# Design review: an antibody Fv against a Haloarculaceae carrier domain-containing protein

Target sequence: MQSTAADQIESIISNRLHVEESGFDDETVITGEKLDAESLDIVEIAEAIDGELGVYLTVDDIEEMQTVGDLKSFVASELEGN

Starting Fv, numbered sequentially along each chain: VH: QVQLQESGPGLVKPSETLSLTCTVSGFSFSNRAWSWIRQPPGKGLEWIGYIDYDGNTDFHSPLKSRVTISVDTSKNQFSLKLSSVTAADTAVYYCAKLLYRLSRSGIDLVGADYWGQGTLVTVSS VL: DIQMTQSPSSLSASVGDRVTITCRASENINNELAWYQQKQGKAPKLLLYAAKRLADGVPSRFSGSGSGTDYTLTISSLQPEDFATYFCQHGGGGPLTFGQGTKLEIK

Backbone model:
Amino acid sequence: MQSTAADQIESIISNRLHVEESGFDDETVITGEKLDAESLDIVEIAEAIDGELGVYLTVDDIEEMQTVGDLKSFVASELEGN
Amino acid sequence: QVQLQESGPGLVKPSETLSLTCTVSGFSFSNRAWSWIRQPPGKGLEWIGYIDYDGNTDFHSPLKSRVTISVDTSKNQFSLKLSSVTAADTAVYYCAKLLYRLSRSGIDLVGADYWGQGTLVTVSS
Amino acid sequence: DIQMTQSPSSLSASVGDRVTITCRASENINNELAWYQQKQGKAPKLLLYAAKRLADGVPSRFSGSGSGTDYTLTISSLQPEDFATYFCQHGGGGPLTFGQGTKLEIK
């Protein structure tokens, strides 16, 4: 409630990838140079989103995402549909 | 648009090998997982197994010793071989695309979002 | 293996009715549940997965609810095209396991 889903996603990314929130924005590619997420990192981020936000991510969902902004948009859409 | 189509013989003799091919169109074969599922006439659905984009397989335990699933990415096809068939193997056979998520323990299977139309295979003398 | 038990095994309803079908898992499946519609002579069609998430192109009159071991598929206002058999399914880390089906017939 106090923090938005978008804020929670930034926190999840920051914690799992060990990058300060000031080090990325919505245009940042999750597997790109700034964040450099690997397969295990993607699993941990997806599990954190499920556990903290209740949003279920399939491999097909992840394949259609490239940026932090794409992830935020998907999660926001899923939360509105609930 | 994604389409899956089963092909193969509709009649197989007991003790022989049932062999089916699924041709996938309208979808990249990479980064996907594929499954065979069957339904005996008038009965429920039974999962047979899957193959993922890396070639990893897993099978329904009672069938595991008789099942091979393989992929030919150059033709966008995957196949089923079920050896030593009996009348109990008579069913409509479906190929399907799997939905799954990654987890720390591996792959969590969610369901199947695209199915072929199914092909009846009868095991009879 | 996790066992999926559906109820009722069949039910009759009229167009416009609200219909519910239940699915019980033999153990907690943490919302890892899907629902399928199968019309006679056709392949199953995915309706919902992750207990509540609608598959692409599925009308909003279909909804899912439940948690733990008990799950429900609801059709809020039954349409003529909804007469079919409905299956629940769990996957998770194990095999895909399906319920035995619920046949929905026109009254």

All structures here were predicted, and every change in binding was computed from them rather than measured.

## CDR-H3 around target Y56, D50 and D60

The first variant, heavy G111->W, was predicted to weaken binding relative to the starting design, which served as the template. This CDR-H3 glycine had no lasting contact with the target, and with tryptophan the complex could not be placed reliably. The loop may need glycine's flexibility or small size here.

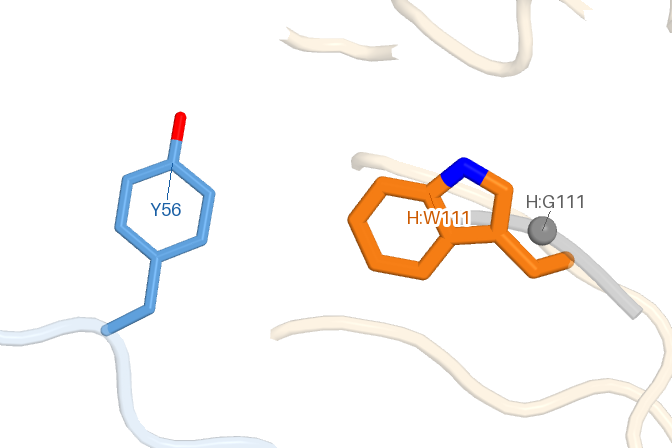
Heavy G111->W near target Y56, with the old side chain in gray, the new one in orange and target residues in blue. Each close-up shows one of several predicted models, with close polar atoms joined by dashes; the text counts only contacts that most of the models share.

Heavy V110->I was predicted to be neutral. Valine lay against target Y56. Isoleucine kept that contact and reached target T58, as did heavy L99, but the added contact brought no computed benefit, and valine stayed.

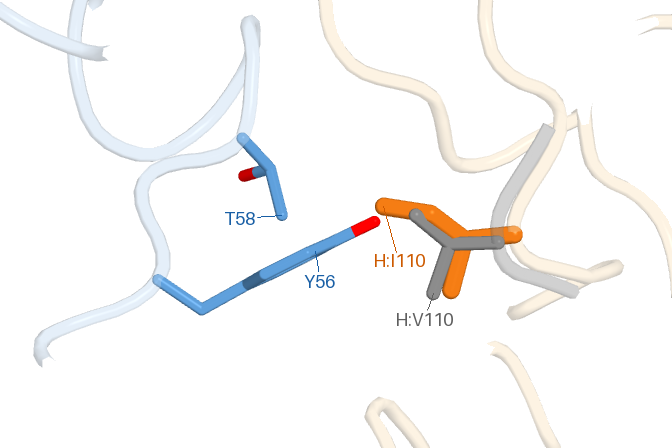
Heavy V110->I with target Y56 and T58.

Heavy R101->V was computed to be unfavorable. The arginine had formed a salt bridge with target D50 while resting against target Y56, and the variant had no dependable binding mode. A short, uncharged valine probably could do neither job.

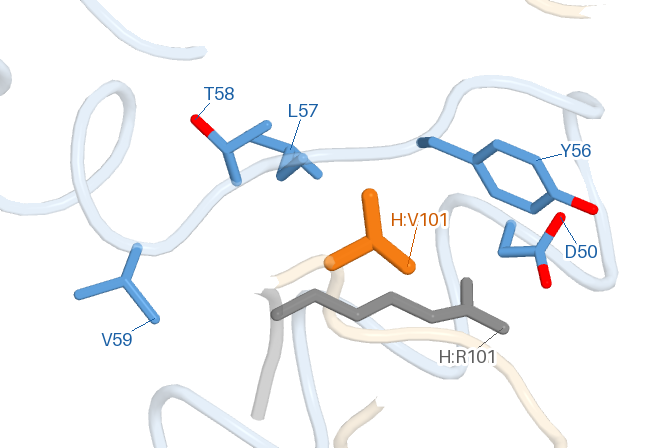
Heavy R101->V with target D50, Y56, L57, T58 and V59.

Reversing a charge with heavy K97->E gave a predicted loss. Lysine had paired with target D60, and with glutamate the modelled complex became uncertain. The swap likely turned attraction into repulsion, especially as heavy D113 already sat close to that aspartate.

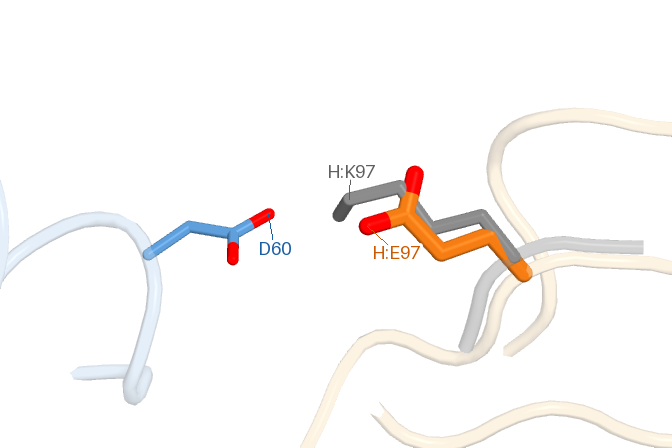
Heavy K97->E with target D60.

## CDR-L2, CDR-H1 and the flanks of CDR-H3

Light A50->V, in CDR-L2, was predicted to strengthen binding, and this variant became the template. Both alanine and valine touched target Y56. With the partner unchanged, the likely explanation was that two more methyl groups filled the space beside the aromatic ring more snugly.

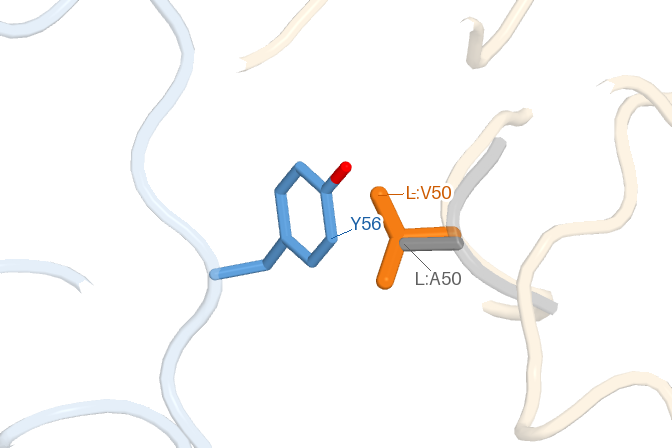
Light A50->V with target Y56.

Heavy R104->L left predicted binding about the same and was not kept. In the template, arginine formed salt bridges with target E44 and E47. Leucine instead lay along target V43, E44 and E47, with a backbone hydrogen bond to E47. Nonpolar contact with this helix apparently made up for the lost charge pairs.

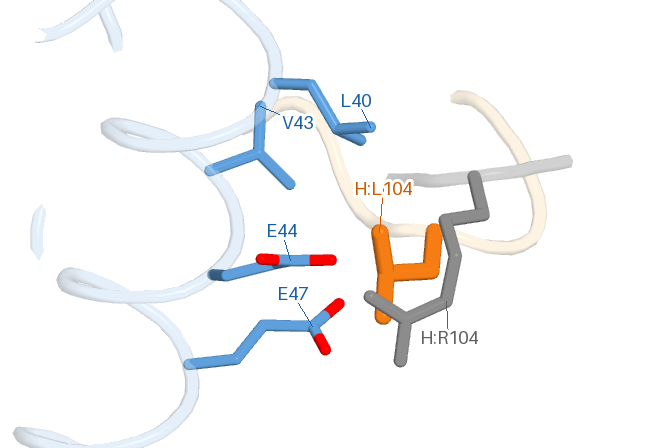
Heavy R104->L with target L40, V43, E44 and E47.

Heavy V110->L was predicted to bind worse. Leucine still met target Y56, and light N30 and E32 gained hydrogen bonds to that residue, so the contacts did not explain the loss. Since isoleucine had been tolerated, the position may prefer a side chain that branches at its beta carbon.

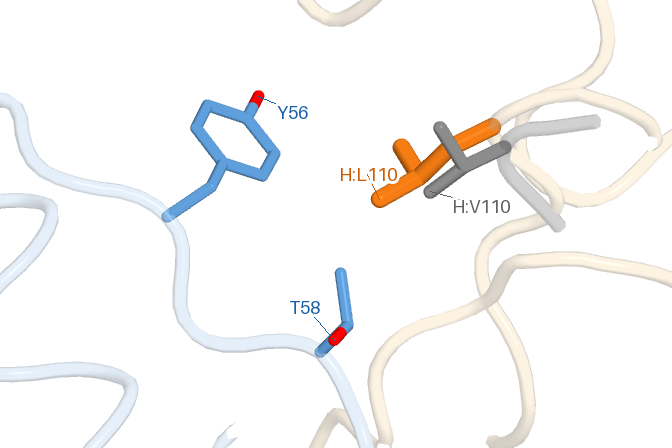
Heavy V110->L with target Y56 and T58.

In CDR-H1, heavy F27->L made no appreciable predicted difference. Phenylalanine had only grazed target D60, and leucine made no persistent contact. Heavy R32 lost a salt bridge to target D60 while light E32 gained contact with target Y56, changes that may have offset each other. The template kept phenylalanine.

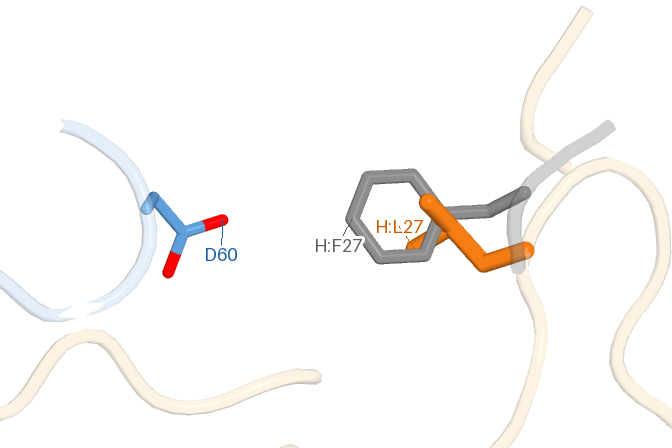
Heavy F27->L with target D60.

## CDR-H3 along the target helices

Heavy S103->T and heavy I107->L, made together, were predicted to be beneficial, and both entered the template. Threonine brushed target V43 and E47 just as serine had, and neither residue at heavy 107 held a contact with the target. Elsewhere, heavy R32 came to rest against target V59. A subtle change in loop shape could have been responsible, but neither swap could be credited alone.

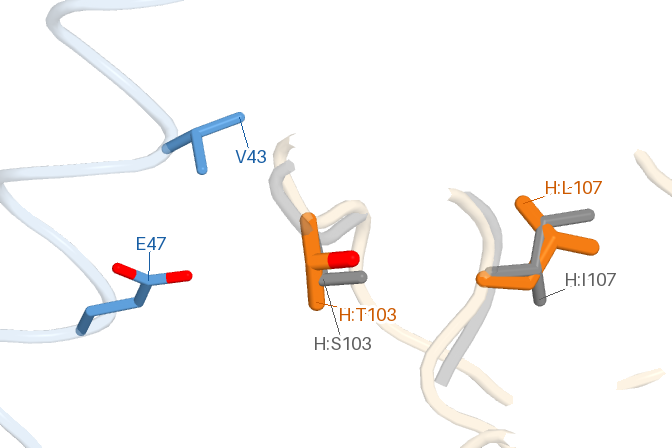
Heavy S103->T and I107->L with target V43 and E47.

Heavy L98->K produced a large predicted loss. Leucine had made only marginal contact with target D60, and with lysine the Fv found no well-defined position on the target. A nearby acid was evidently not enough to justify a positive charge, perhaps because the leucine supported the base of CDR-H3.

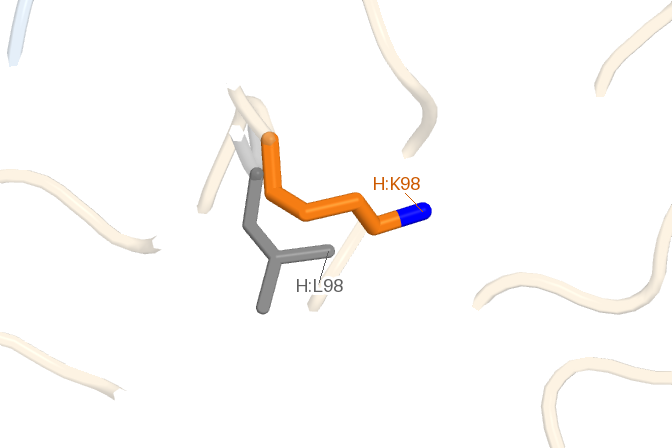
Heavy L98->K, with no target residue close enough to be drawn.

The pair heavy Y100->W and heavy R104->E was predicted to bind far worse. Tryptophan preserved the tyrosine's contact and backbone-to-backbone hydrogen bond with target V59. At heavy 104, an arginine that touched target L40 and paired with target E44 gave way to a glutamate close to both E44 and E47. Heavy R32 and L102 also lost contact with target V59. Charge repulsion was a plausible cause, consistent with uncharged leucine being tolerated at 104, although a cost from tryptophan could not be excluded.

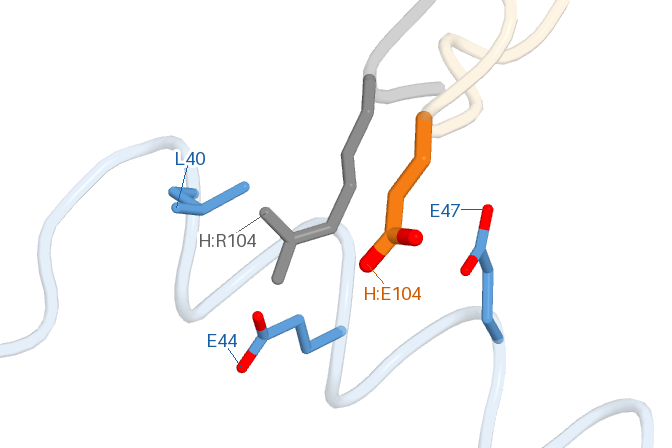
Heavy R104->E with target L40, E44 and E47.

## CDR-H3 and CDR-L2 over target residues 56 to 60

Heavy L109->I gave a predicted gain and was carried into the template. Neither side chain engaged the target consistently, but heavy R101 acquired a backbone hydrogen bond to target Y56. The effect was probably indirect, with the beta-branched residue settling the loop in a more suitable shape.

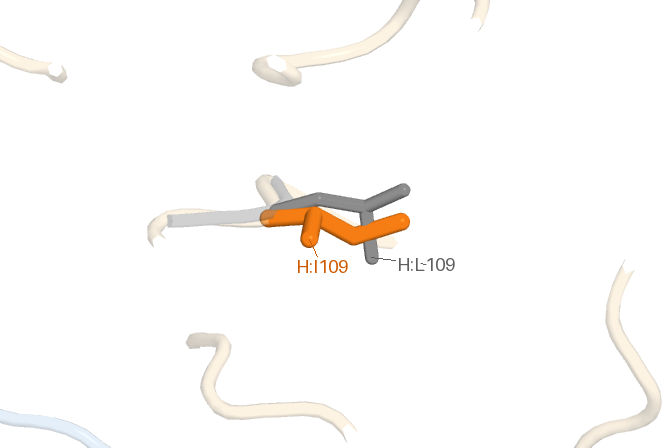
Heavy L109->I, with no target residue near enough to be shown.

Combining heavy D108->L with light V50->F was computed to be strongly unfavorable. The aspartate had hydrogen-bonded to target Y56, including through the backbone, whereas leucine lost touch with the target. Phenylalanine kept the valine's contact with Y56 and extended to target T58. Meanwhile heavy R32 no longer lay against target V59 and D60, nor heavy R101 against target D50. Lost hydrogen bonds, crowding by the larger ring, or both could have been responsible.

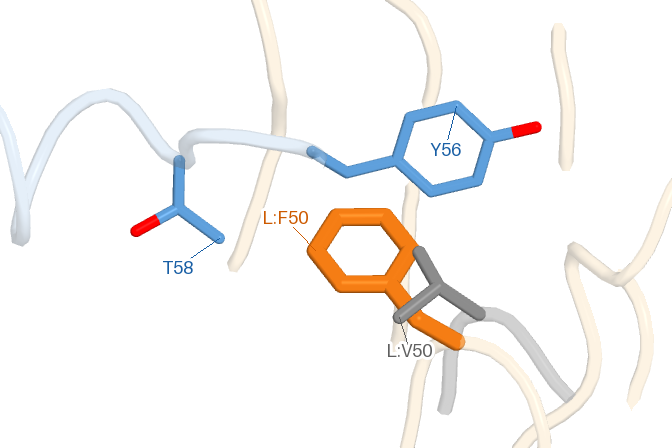
Light V50->F with target Y56 and T58.

Predicted binding was essentially unchanged by heavy L102->V. Leucine leaned on target V59, while valine touched target V43 instead. One hydrophobic contact seemed to substitute for the other, and the template retained leucine.

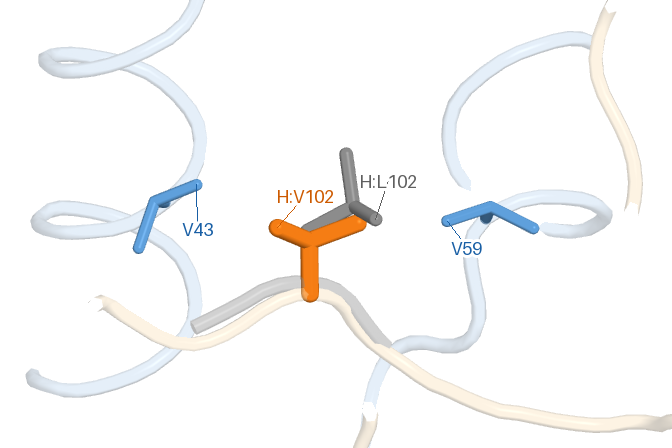
Heavy L102->V with target V43 and V59.

Heavy L99->Y was predicted to be strongly deleterious. Leucine had only skimmed target D60, whereas tyrosine pressed against target T58 and D60. However, heavy R32 lost its contact with target V59, and heavy R101 lost both its packing with target D50 and its backbone hydrogen bond to target Y56. The bulky ring may have made its own contacts by displacing more valuable ones.

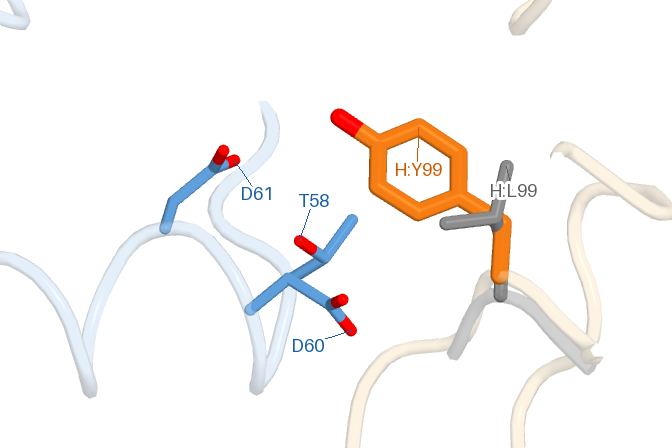
Heavy L99->Y with target T58, D60 and D61.

Heavy S105->F had a neutral predicted effect and was not adopted. Neither serine nor phenylalanine made a sustained target contact, suggesting that this part of CDR-H3 had room for a ring but offered it no partner.

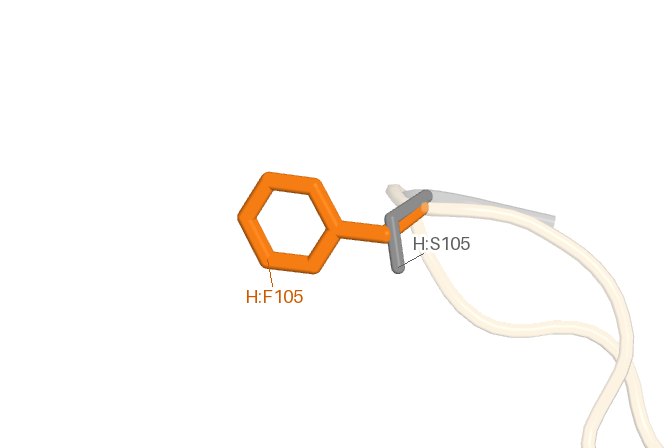
Heavy S105->F, with no target residue within drawing range.

## The interface as a whole

The best design carried light A50->V and heavy S103->T, I107->L and L109->I. It was predicted to bind far better than the starting Fv, with a confidently modelled interface.

Its sequence: VH: QVQLQESGPGLVKPSETLSLTCTVSGFSFSNRAWSWIRQPPGKGLEWIGYIDYDGNTDFHSPLKSRVTISVDTSKNQFSLKLSSVTAADTAVYYCAKLLYRLTRSGLDIVGADYWGQGTLVTVSS VL: DIQMTQSPSSLSASVGDRVTITCRASENINNELAWYQQKQGKAPKLLLYVAKRLADGVPSRFSGSGSGTDYTLTISSLQPEDFATYFCQHGGGGPLTFGQGTKLEIK

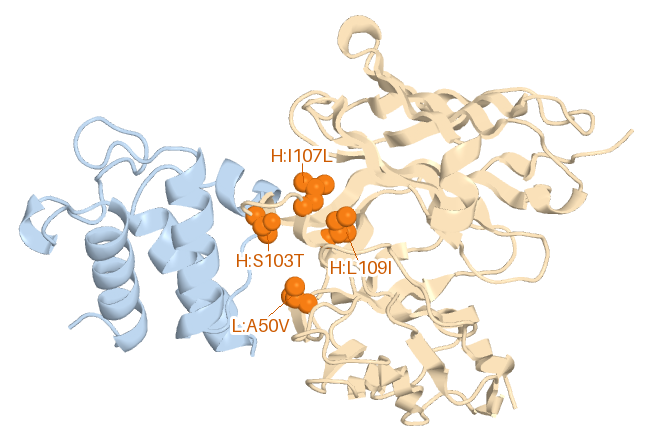
The whole final complex, with the target in pale blue, the binder in pale orange and the side chains that differ from the start as orange spheres.

The predictions favored positive charges facing the target's acids. Heavy R101 paired with target D50, heavy K97 with D60, heavy R32 with D60 and E63, and light R53 with D61 and E78. Of these, R101 and K97 were swapped, and each swap gave a predicted loss. Heavy 104, facing target E44, accepted arginine or leucine.

Around target Y56, the predictions favored compact, branched side chains: valine at light 50, and valine or isoleucine at heavy 110. Heavy R101, heavy D108 and light R53 added hydrogen bonds to that tyrosine. Heavy Y100 held target V59 through the backbone, and heavy 102 was served by leucine or valine against target V59 or V43. Conservative swaps at CDR-H3 positions with little direct contact also gave predicted gains.

The predictions argued against glutamate at heavy 97, lysine at heavy 98, leucine at heavy 110, tyrosine at heavy 99 and tryptophan at heavy 111. Tryptophan at heavy 100 with glutamate at heavy 104, and leucine at heavy 108 with phenylalanine at light 50, were disfavored as pairs but never tested singly.